# Side-chain changes in a minibinder against ribosomal protein S18-alanine N-acetyltransferase

Target sequence: MAAAEGVAPATVRAMRPADLDAVMLIERRSFTAPWEESTFRGLMRRPSAALLVAEFEDELAGYSVMWFAADEGELGDIAVTPERRGTGVGRLLLRESIAVAVSRGTRALYLEVRETNEVARRLYATFGFAVVGVRKLYYTEPVEDAIVMKLALQDEVR

Starting binder sequence: MELTEEEIRERRMRYLLPFMEEMFEEMEEIRRENGDSPEALKEIEEIKKTMAELREMFLGGKFH

Predicted structure:
């Protein structure tokens, strides 16, 4: 058996149009204001976006969505199907998302997370994300501040 | 530590503008190659819908 930590049978690849039905099932189960299928479809065609899926035993287990401008990027969505949460899929998705950002020359990757989401914040911190700001009352249902986190991906040498 | 509305709007616009530029160029190319054919008009309408959705998401929506 490969090392128990961080090794999952899941694999990560670029999202395809055929994935969208499964993506939408996860999205609707994960968020109170889910994105539309057409939004995912539109983003997939954009050179400035990167959409990834995680597969486990030929079933979609999760996905992530990023976008980039100049040397910065943002992780706008990341979700794991409820049945696979806590099994390492989210960590794998995040690792591969960061690898894609690095391959695109990204120097900083940003995200927003609910202030009270301690599990996600701890996960992000283990990858080196640090708090850089707060967006007051950003989330709804319930109303809550967003913590803005940043991952520096390159040396700051000028 | 509190981000201002102006700072947030500036970041969101920074990501939105490349998308808009890409989609405007895509629509121009479709017109150039196909004119006003029914297929071109349908494809352009789909792009316009995507533009409206992304504008709403980046300027007023929530990320996950």
């Amino acid at each position: 058996m490969a090392a128990a930590e961080g090794v999952a049978p899941a694999t990560v690849r670029a999202m395809r149009p055929a994935d969208l039905d499964a993506v939408m099932l996860i999205e609707r189960r994960s968020f109170t204001a889910p994105w539309e299928e057409s939004t995912f479809r539109g983003l997939m065609r954009r050179p400035s976006a990167a959409l990834l899926v995680a597969e486990f035993e030929d079933e979609l287990a999760g996905y992530s969505v990023m976008w980039f401008a100049a040397d910065e990027g943002e992780l706008g969505d990341i979700a794991v199907t409820p049945e696979r949460r806590g099994t390492g899929v989210g960590r794998l998705l995040l690792r591969e998302s960061i690898a894609v950002a690095v391959s695109r020359g990204t120097r900083a990757l940003y995200l927003e997370v609910r202030e009270t989401n301690e599990v996600a914040r701890r996960l992000y911190a283990t990858f080196g994300f640090a708090v850089v700001g707060v967006r007051k009352l950003y989330y709804t249902e319930p109303v809550e501040d967003a913590i803005v986190m940043k991952l520096a991906l390159q040396d700051e040498v000028r | 530590m509190e981000l201002t509305e102006e700072e947030i709007r500036e970041r969101r616009m920074r990501y939105l503008l490349p998308f808009m530029e890409e989609m405007f160029e895509e629509m121009e190319e479709i017109r150039r190659e196909n004119g006003d054919s029914p297929e071109a008009l349908k494809e352009i309408e789909e792009i316009k819908k995507t533009m409206a959705e992304l504008r709403e998401m980046f300027l007023g929506g929530k990320f996950h």

## The site

The target is ribosomal protein S18-alanine N-acetyltransferase from Gemmatimonadota, and the binder is a 64-residue miniprotein that meets it with two helices and both terminal loops. All structures and binding effects described here come from computation rather than measurement.

The target offers a largely nonpolar surface around Leu43, Trp67, Phe68 and Ala69. It also presents acidic Glu72, Glu74 and Glu112, basic Arg45 and Arg46, a loop bearing Ser48, and a strand running from Val131 to Arg135.

Each variant is compared with the parent sequence, meaning the best design up to that point.

## Valine in place of Ile8

Ile8, in the binder's first helix, rests against target Arg135. With valine there, predicted engagement with the target remains about steady. The shorter side chain still reaches Arg135, suggesting that the extra carbon contributes little. The parent keeps isoleucine.

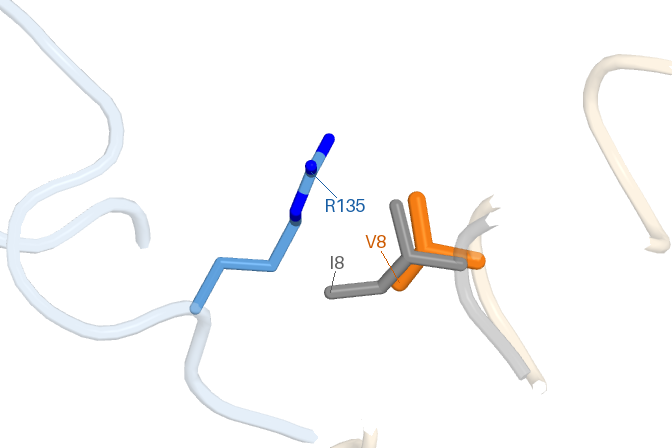
Valine in place of Ile8 beside target Arg135, with the old side chain gray, the new one orange and the target blue. In every panel, a dashed line is a polar contact in that particular model; the text follows the consensus of the predictions, so the two can differ.

## Leucine in place of Arg11, histidine in place of Met57

Binder Arg11 forms a salt bridge with target Glu74 and lies against Tyr110, while Met57, in the second helix, contacts target Trp35, Thr39 and Trp67. In modelled binding, the variant is impaired, and it is set aside.

Leu11 keeps only the Tyr110 contact, His57 merely grazes the target, and the binder's tail loses backbone hydrogen bonds. A polar ring may be a poor substitute for flexible methionine among tryptophans, though the two changes are not separated.

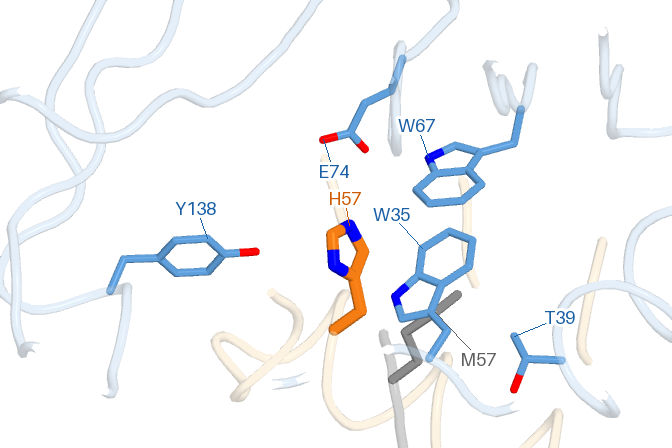
Histidine in place of Met57, with target Trp35, Thr39, Trp67 and Tyr138.

## Serine in place of Arg12, tryptophan in place of Glu26

In the first helix, Arg12 pairs with target Glu112 and hydrogen-bonds to Tyr138, and Glu26 pairs with target Arg45 and Arg46. Incorporating both changes is expected to reduce affinity, so neither is kept.

Ser12 only brushes target Arg135, and Trp26 leans on Arg46 without answering its charge. The lost salt bridges may contribute, as may backbone hydrogen bonds again lost from the binder's tail.

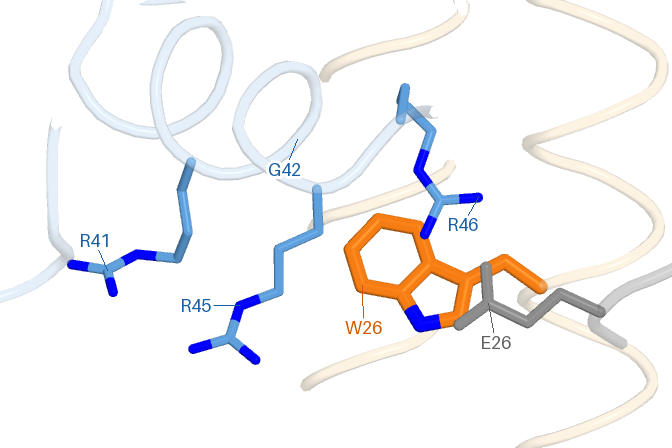
Tryptophan in place of Glu26, with target Arg41, Gly42, Arg45 and Arg46.

## Alanine in place of Glu2

Glu2, in the binder's opening loop, skims target Val134 and Lys136. The alanine variant's computed grip is about as tight as before. Ala2 makes only glancing contact with target Val132, and binder Leu3 leaves target Val148. The glutamate apparently does little, but the parent retains it.

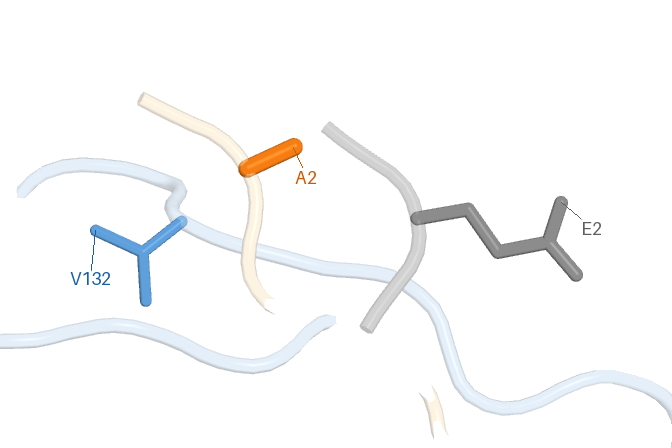
Alanine in place of Glu2 near target Val132, with the old binder laid onto the new pose.

## Isoleucine in place of Thr50

Thr50, in the second helix, sits against target Gly42. Compared with the parent sequence, the variant's predicted binding is judged roughly equivalent, and threonine stays. Ile50 covers the same glycine, so this contact seems indifferent to whether the branched side chain carries a hydroxyl.

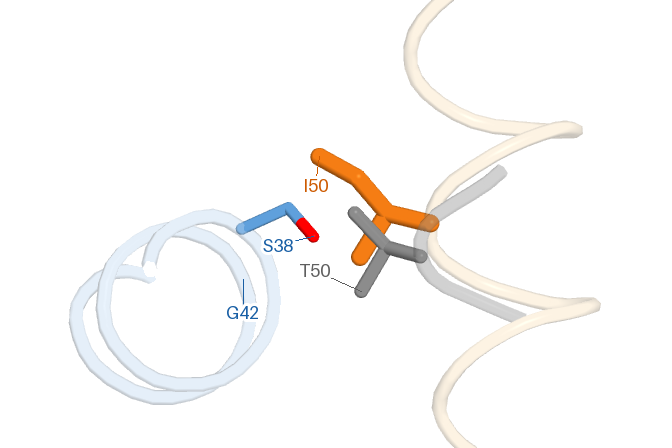
Isoleucine in place of Thr50, with target Ser38 and Gly42.

## Glutamine in place of Arg11, aspartate in place of Glu26

Both original residues make salt bridges, Arg11 to target Glu74 and Glu26 to target Arg45 and Arg46. The variant's modelled engagement holds about level, and the parent stands.

Gln11 gives up its ion pair but stays against target Tyr110, while the shorter Asp26 pairs with Arg46 alone. The bridges to Glu74 and Arg45 thus appear dispensable, unless the changes offset each other.

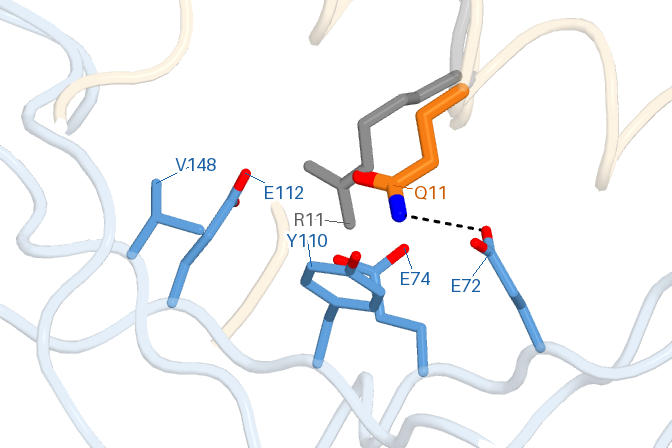
Glutamine in place of Arg11, with target Glu72, Glu74, Tyr110 and Glu112.

## Leucine in place of Arg11, phenylalanine in place of Tyr15

Arg11 contacts target Glu74 and Tyr110. One helical turn along, Tyr15 lies across target Trp67, Phe68, Ala69, Gly73 and Glu74, hydrogen-bonding to the Gly73 backbone. In predicted binding, this variant is improved, and it becomes the parent sequence.

Leu11 holds on to Tyr110, while Phe15 preserves the ring contacts and adds target Glu72. The lost salt bridge and hydrogen bond may not have repaid the cost of stripping water from polar groups. Neither change is tested alone, so the credit belongs to the pair.

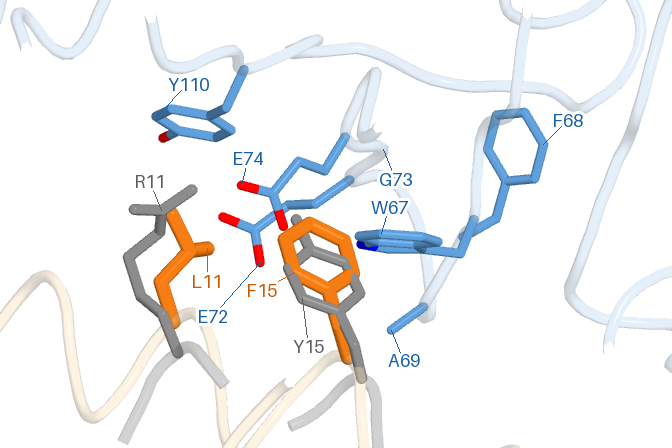
Leucine in place of Arg11 and phenylalanine in place of Tyr15, with target Trp67 to Ala69, Glu72 to Glu74, and Tyr110.

## Tryptophan in place of Leu11, leucine in place of Glu22

Leu11 touches target Tyr110. Glu22, further along the first helix, nestles against target Pro47 and Ser48, hydrogen-bonding to the serine's side chain and backbone. Together the changes are predicted to reduce affinity sharply, and both are dropped.

The complex cannot be modelled with confidence, so the new contacts are unknown. Leucine cannot make the glutamate's hydrogen bonds, and tryptophan may be too bulky, but either explanation is conjecture.

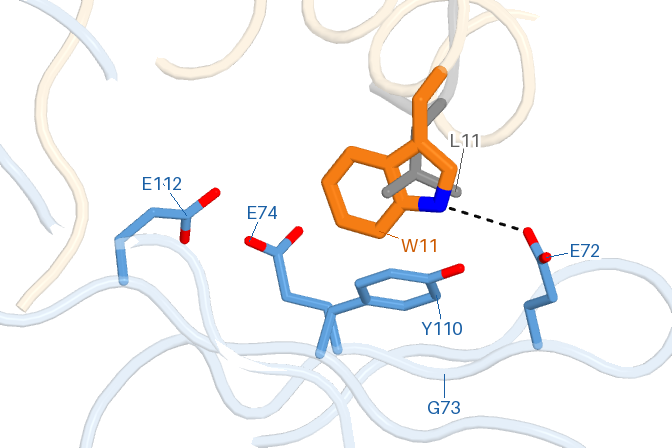
Tryptophan in place of Leu11, with target Glu72, Glu74, Tyr110 and Glu112.

## Tyrosine in place of Phe19, leucine in place of Phe63

Phe19, in the first helix, fits among target Leu43, Arg46, Ser48, Ala49 and Trp67. In this parent, tail residue Phe63 only skirts target Trp35, Glu112, Tyr138 and Tyr139. The variant's computed grip is far looser than before, and it is discarded.

Leu63 reaches Trp67. Tyr19 loses Ala49 and hydrogen-bonds to the Ser48 backbone, while binder Glu22 loses its own bond to that backbone. The added hydroxyl may displace an existing partner, although the tail change could share the blame.

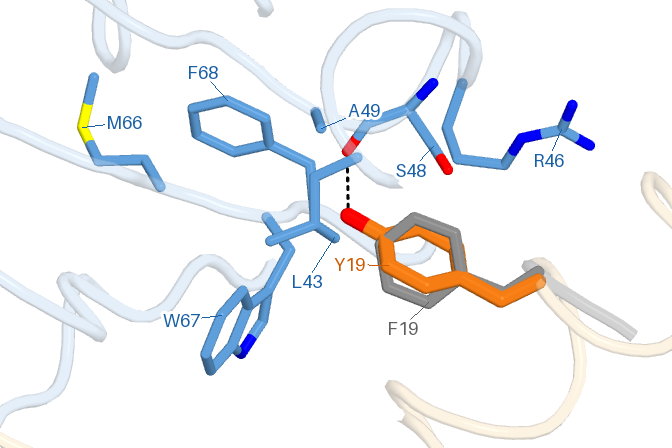
Tyrosine in place of Phe19, with target Leu43, Arg46, Ser48, Ala49 and Trp67.

## Tyrosine in place of Arg14, histidine in place of Glu22

Arg14, in the first helix, forms a salt bridge with target Glu72, and Glu22 hydrogen-bonds to target Ser48. Against the parent sequence, predicted binding is judged far worse, and neither change survives.

No reliable placement of the binder emerges. Both changes exchange a charged side chain with a defined partner for a ring, so losing either pairing might be responsible.

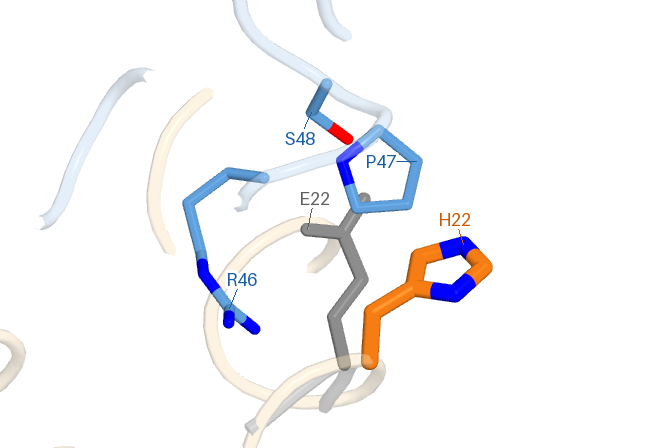
Histidine in place of Glu22 near target Arg46, Pro47 and Ser48, with the variant laid onto the parent's pose.

## Histidine in place of Phe15, glutamine in place of Glu22

Phe15 covers the target strands around Trp67 and Gly73, while Glu22 holds target Pro47 and Ser48. The variant's predicted engagement fades steeply, leaving the parent in place.

His15 hydrogen-bonds to target Glu72 and Glu74 but abandons Trp67, Phe68 and Ala69. Gln22 keeps only the bond to the Ser48 side chain. Binder Met57 and Phe58 also leave Trp67, suggesting that the new polar bonds cannot make up for the lost packing and backbone bond.

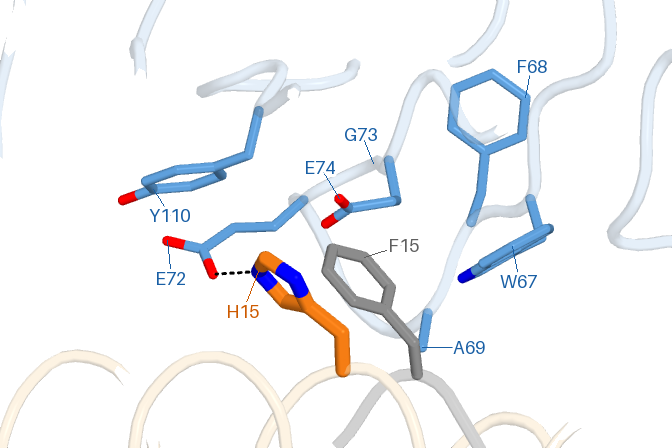
Histidine in place of Phe15, with target Trp67 to Ala69, Glu72 to Glu74, and Tyr110.

## Isoleucine in place of Arg14, glutamine in place of His64

Arg14 pairs with target Glu72. The binder's terminal His64 hydrogen-bonds to target Glu27, Trp35 and the Ala33 backbone, and lies against Phe31, Trp35 and Asp77. In modelled binding, the variant is severely impaired, and it is not retained.

Ile14 scarcely reaches target Ala69, and Gln64 finds no lasting partner. Glutamine can form hydrogen bonds but lacks a ring to set against aromatic neighbours. That loss, the missing salt bridge, or both could explain the result.

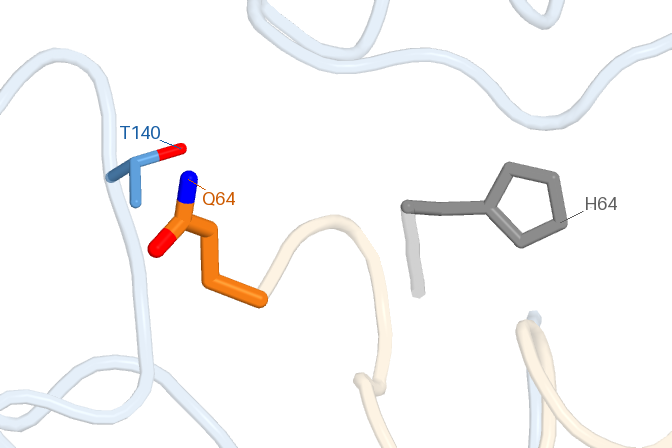
Glutamine in place of His64, with target Thr140 and the old binder laid onto the new pose.

## Tyrosine in place of Phe15, proline in place of Leu54

Phe15 lies over the target strands near Trp67, and Leu54, in the second helix, touches target Leu43. Incorporating these changes is expected to reduce affinity greatly, so both are rejected.

The modelled pose is too uncertain to read. Proline lacks the amide hydrogen a helix needs and is the likelier cause, since tyrosine at position 15 is accommodated in the starting design.

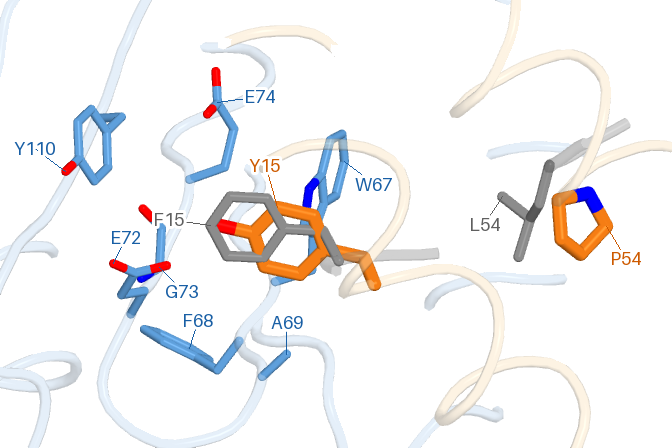
The variant with tyrosine in place of Phe15 and proline in place of Leu54, shown at target Trp67 to Ala69, Glu72 to Glu74, and Tyr110.

## Tryptophan in place of Glu2

In the current parent, loop residue Glu2 hardly meets target Val132 and Gly133. The tryptophan variant's predicted grip is tighter than before, and it becomes the parent sequence.

Trp2 spreads along target Val131, Val132, Gly133 and Val134. Because alanine here makes little difference in an earlier parent, the gain probably comes from covering this nonpolar strand with a broad ring, rather than from removing a charge.

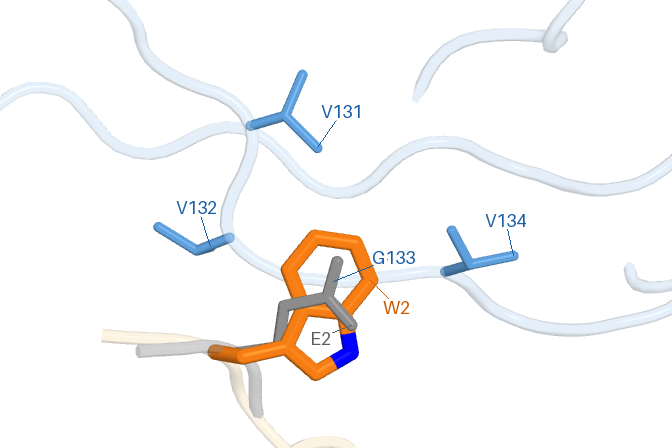
Tryptophan in place of Glu2, with target Val131, Val132, Gly133 and Val134.

## Phenylalanine in place of Met23, isoleucine in place of Lys49

Met23, in the first helix, rests on target Arg46, and Lys49, in the second, just brushes target Ser38. Beside the parent sequence, the variant's computed binding is judged worse, and it is set aside.

Phe23 still meets Arg46, and Ile49 makes no persistent contact. These small differences do not explain the decline.

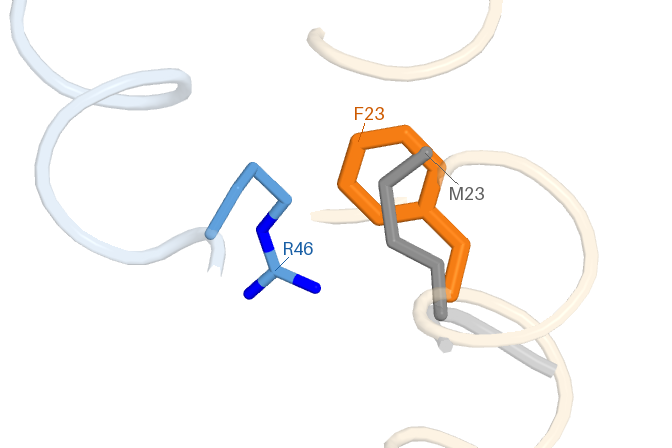
Phenylalanine in place of Met23, beside target Arg46.

## Tyrosine in place of Phe58

Phe58, in the second helix, presses against target Trp67. With tyrosine there, predicted engagement fades markedly, so phenylalanine stays.

Tyr58 keeps that contact and adds a hydrogen bond to Trp67. Elsewhere binder Glu5 and Ile8 gain contacts, but Pro18, Phe19 and Glu22 lose target Ala69, Ala49 and Pro47, respectively. Accommodating the hydroxyl seems to shift the first helix, at a cost the new bond does not repay.

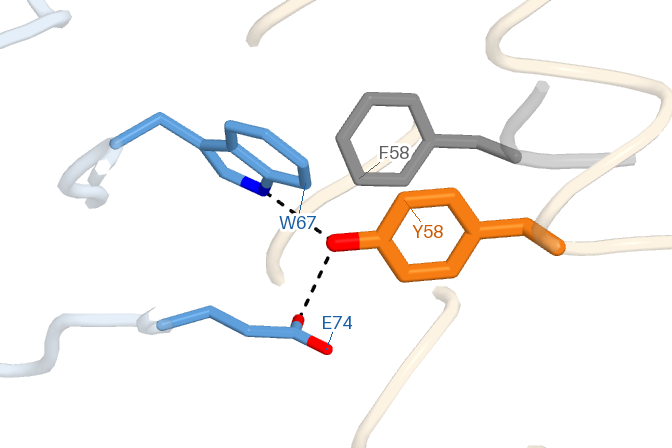
Tyrosine in place of Phe58, with target Trp67 and Glu74.

## Histidine in place of Arg12

Arg12 now forms salt bridges with target Glu74 and Glu112, while lying near the like charge of target Arg135. In predicted binding, the histidine variant is essentially unchanged, and it is not adopted. His12 hydrogen-bonds to both glutamates, suggesting that a full positive charge is unnecessary here.

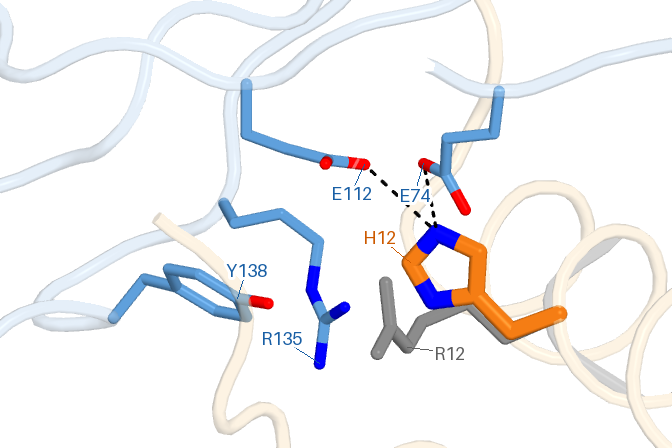
Histidine in place of Arg12, with target Glu74, Glu112, Arg135 and Tyr138.

## Lysine in place of Glu22

Glu22 lies against target Pro47 and hydrogen-bonds to the side chain and backbone of Ser48. Incorporating lysine is predicted to reduce affinity drastically, and glutamate is kept.

Lys22 only grazes Ser48, and several other contacts rearrange. Its ammonium group cannot accept hydrogen bonds and may be repelled by target Arg46. This change isolates position 22, and suggests that losing the glutamate contributes to the decline of the earlier variants that replace it.

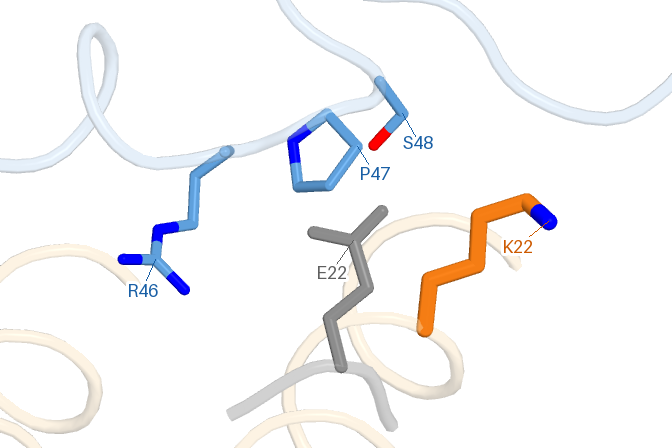
Lysine in place of Glu22, with target Arg46, Pro47 and Ser48.

## Glutamate in place of Arg12, valine in place of Pro18

Arg12 bridges target Glu74 and Glu112 near Arg135, and Pro18, within the first helix, touches target Ala69. The variant's modelled grip is tighter than before, and both changes are carried forward.

Val18 keeps the Ala69 contact, while binder Leu11 gains target Glu72 and binder His64 gains target Pro34. Glu12, however, sits close to the like charges of Glu74 and Glu112, so its contacts do not explain the gain. Removing proline may regularize the helix, and removing arginine may ease repulsion from Arg135, but neither effect is isolated.

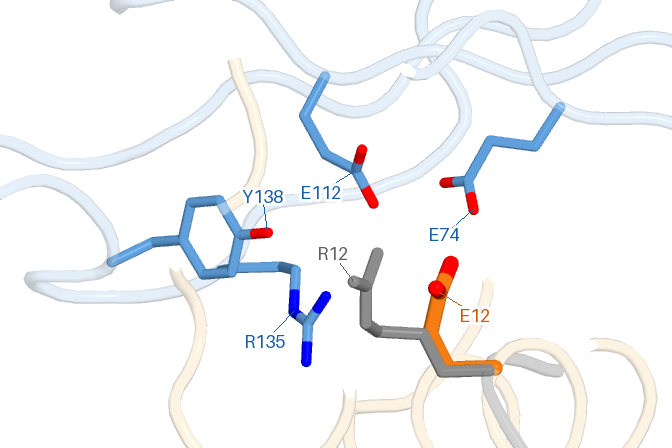
Glutamate in place of Arg12, with target Glu74, Glu112, Arg135 and Tyr138.

## The resulting design

The best design overall carries Trp2, Leu11, Glu12, Phe15 and Val18. It is predicted to bind far better than the starting design, and its interface is modelled with confidence.

Final binder sequence: MWLTEEEIRELEMRFLLVFMEEMFEEMEEIRRENGDSPEALKEIEEIKKTMAELREMFLGGKFH

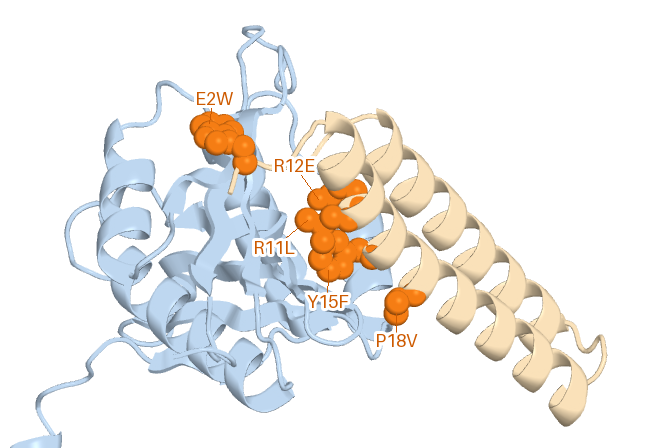
The whole final complex, with the target pale blue, the binder pale orange and the side chains that differ from the start as orange spheres.

## What this target wants from a binder

The predictions favor a nonpolar core around target Trp67 and Leu43, supplied by binder Phe15, Phe19, Leu54, Met57 and Phe58. They also favor glutamate at binder position 22, hydrogen-bonded to target Ser48, and a broad aromatic side chain at position 2 to cover the valine-rich strand. Binder Arg14 and His64 appear worth keeping, as does an acid at position 26, although that evidence comes from paired changes.

Not every salt bridge appears necessary. Binder Leu11 is favored together with Phe15, and Glu12 together with Val18, even though each pair gives up an arginine. Positions 8 and 50 tolerate the similar-sized branched residues tried.

The predictions argue against replacing binder Glu22 or adding a hydroxyl to Phe58. Less directly, they disfavor polar substitutions at positions 15, 19 and 57, and proline within the second helix. At this site, a new hydrogen bond seems a poor trade when it disturbs the packing around it.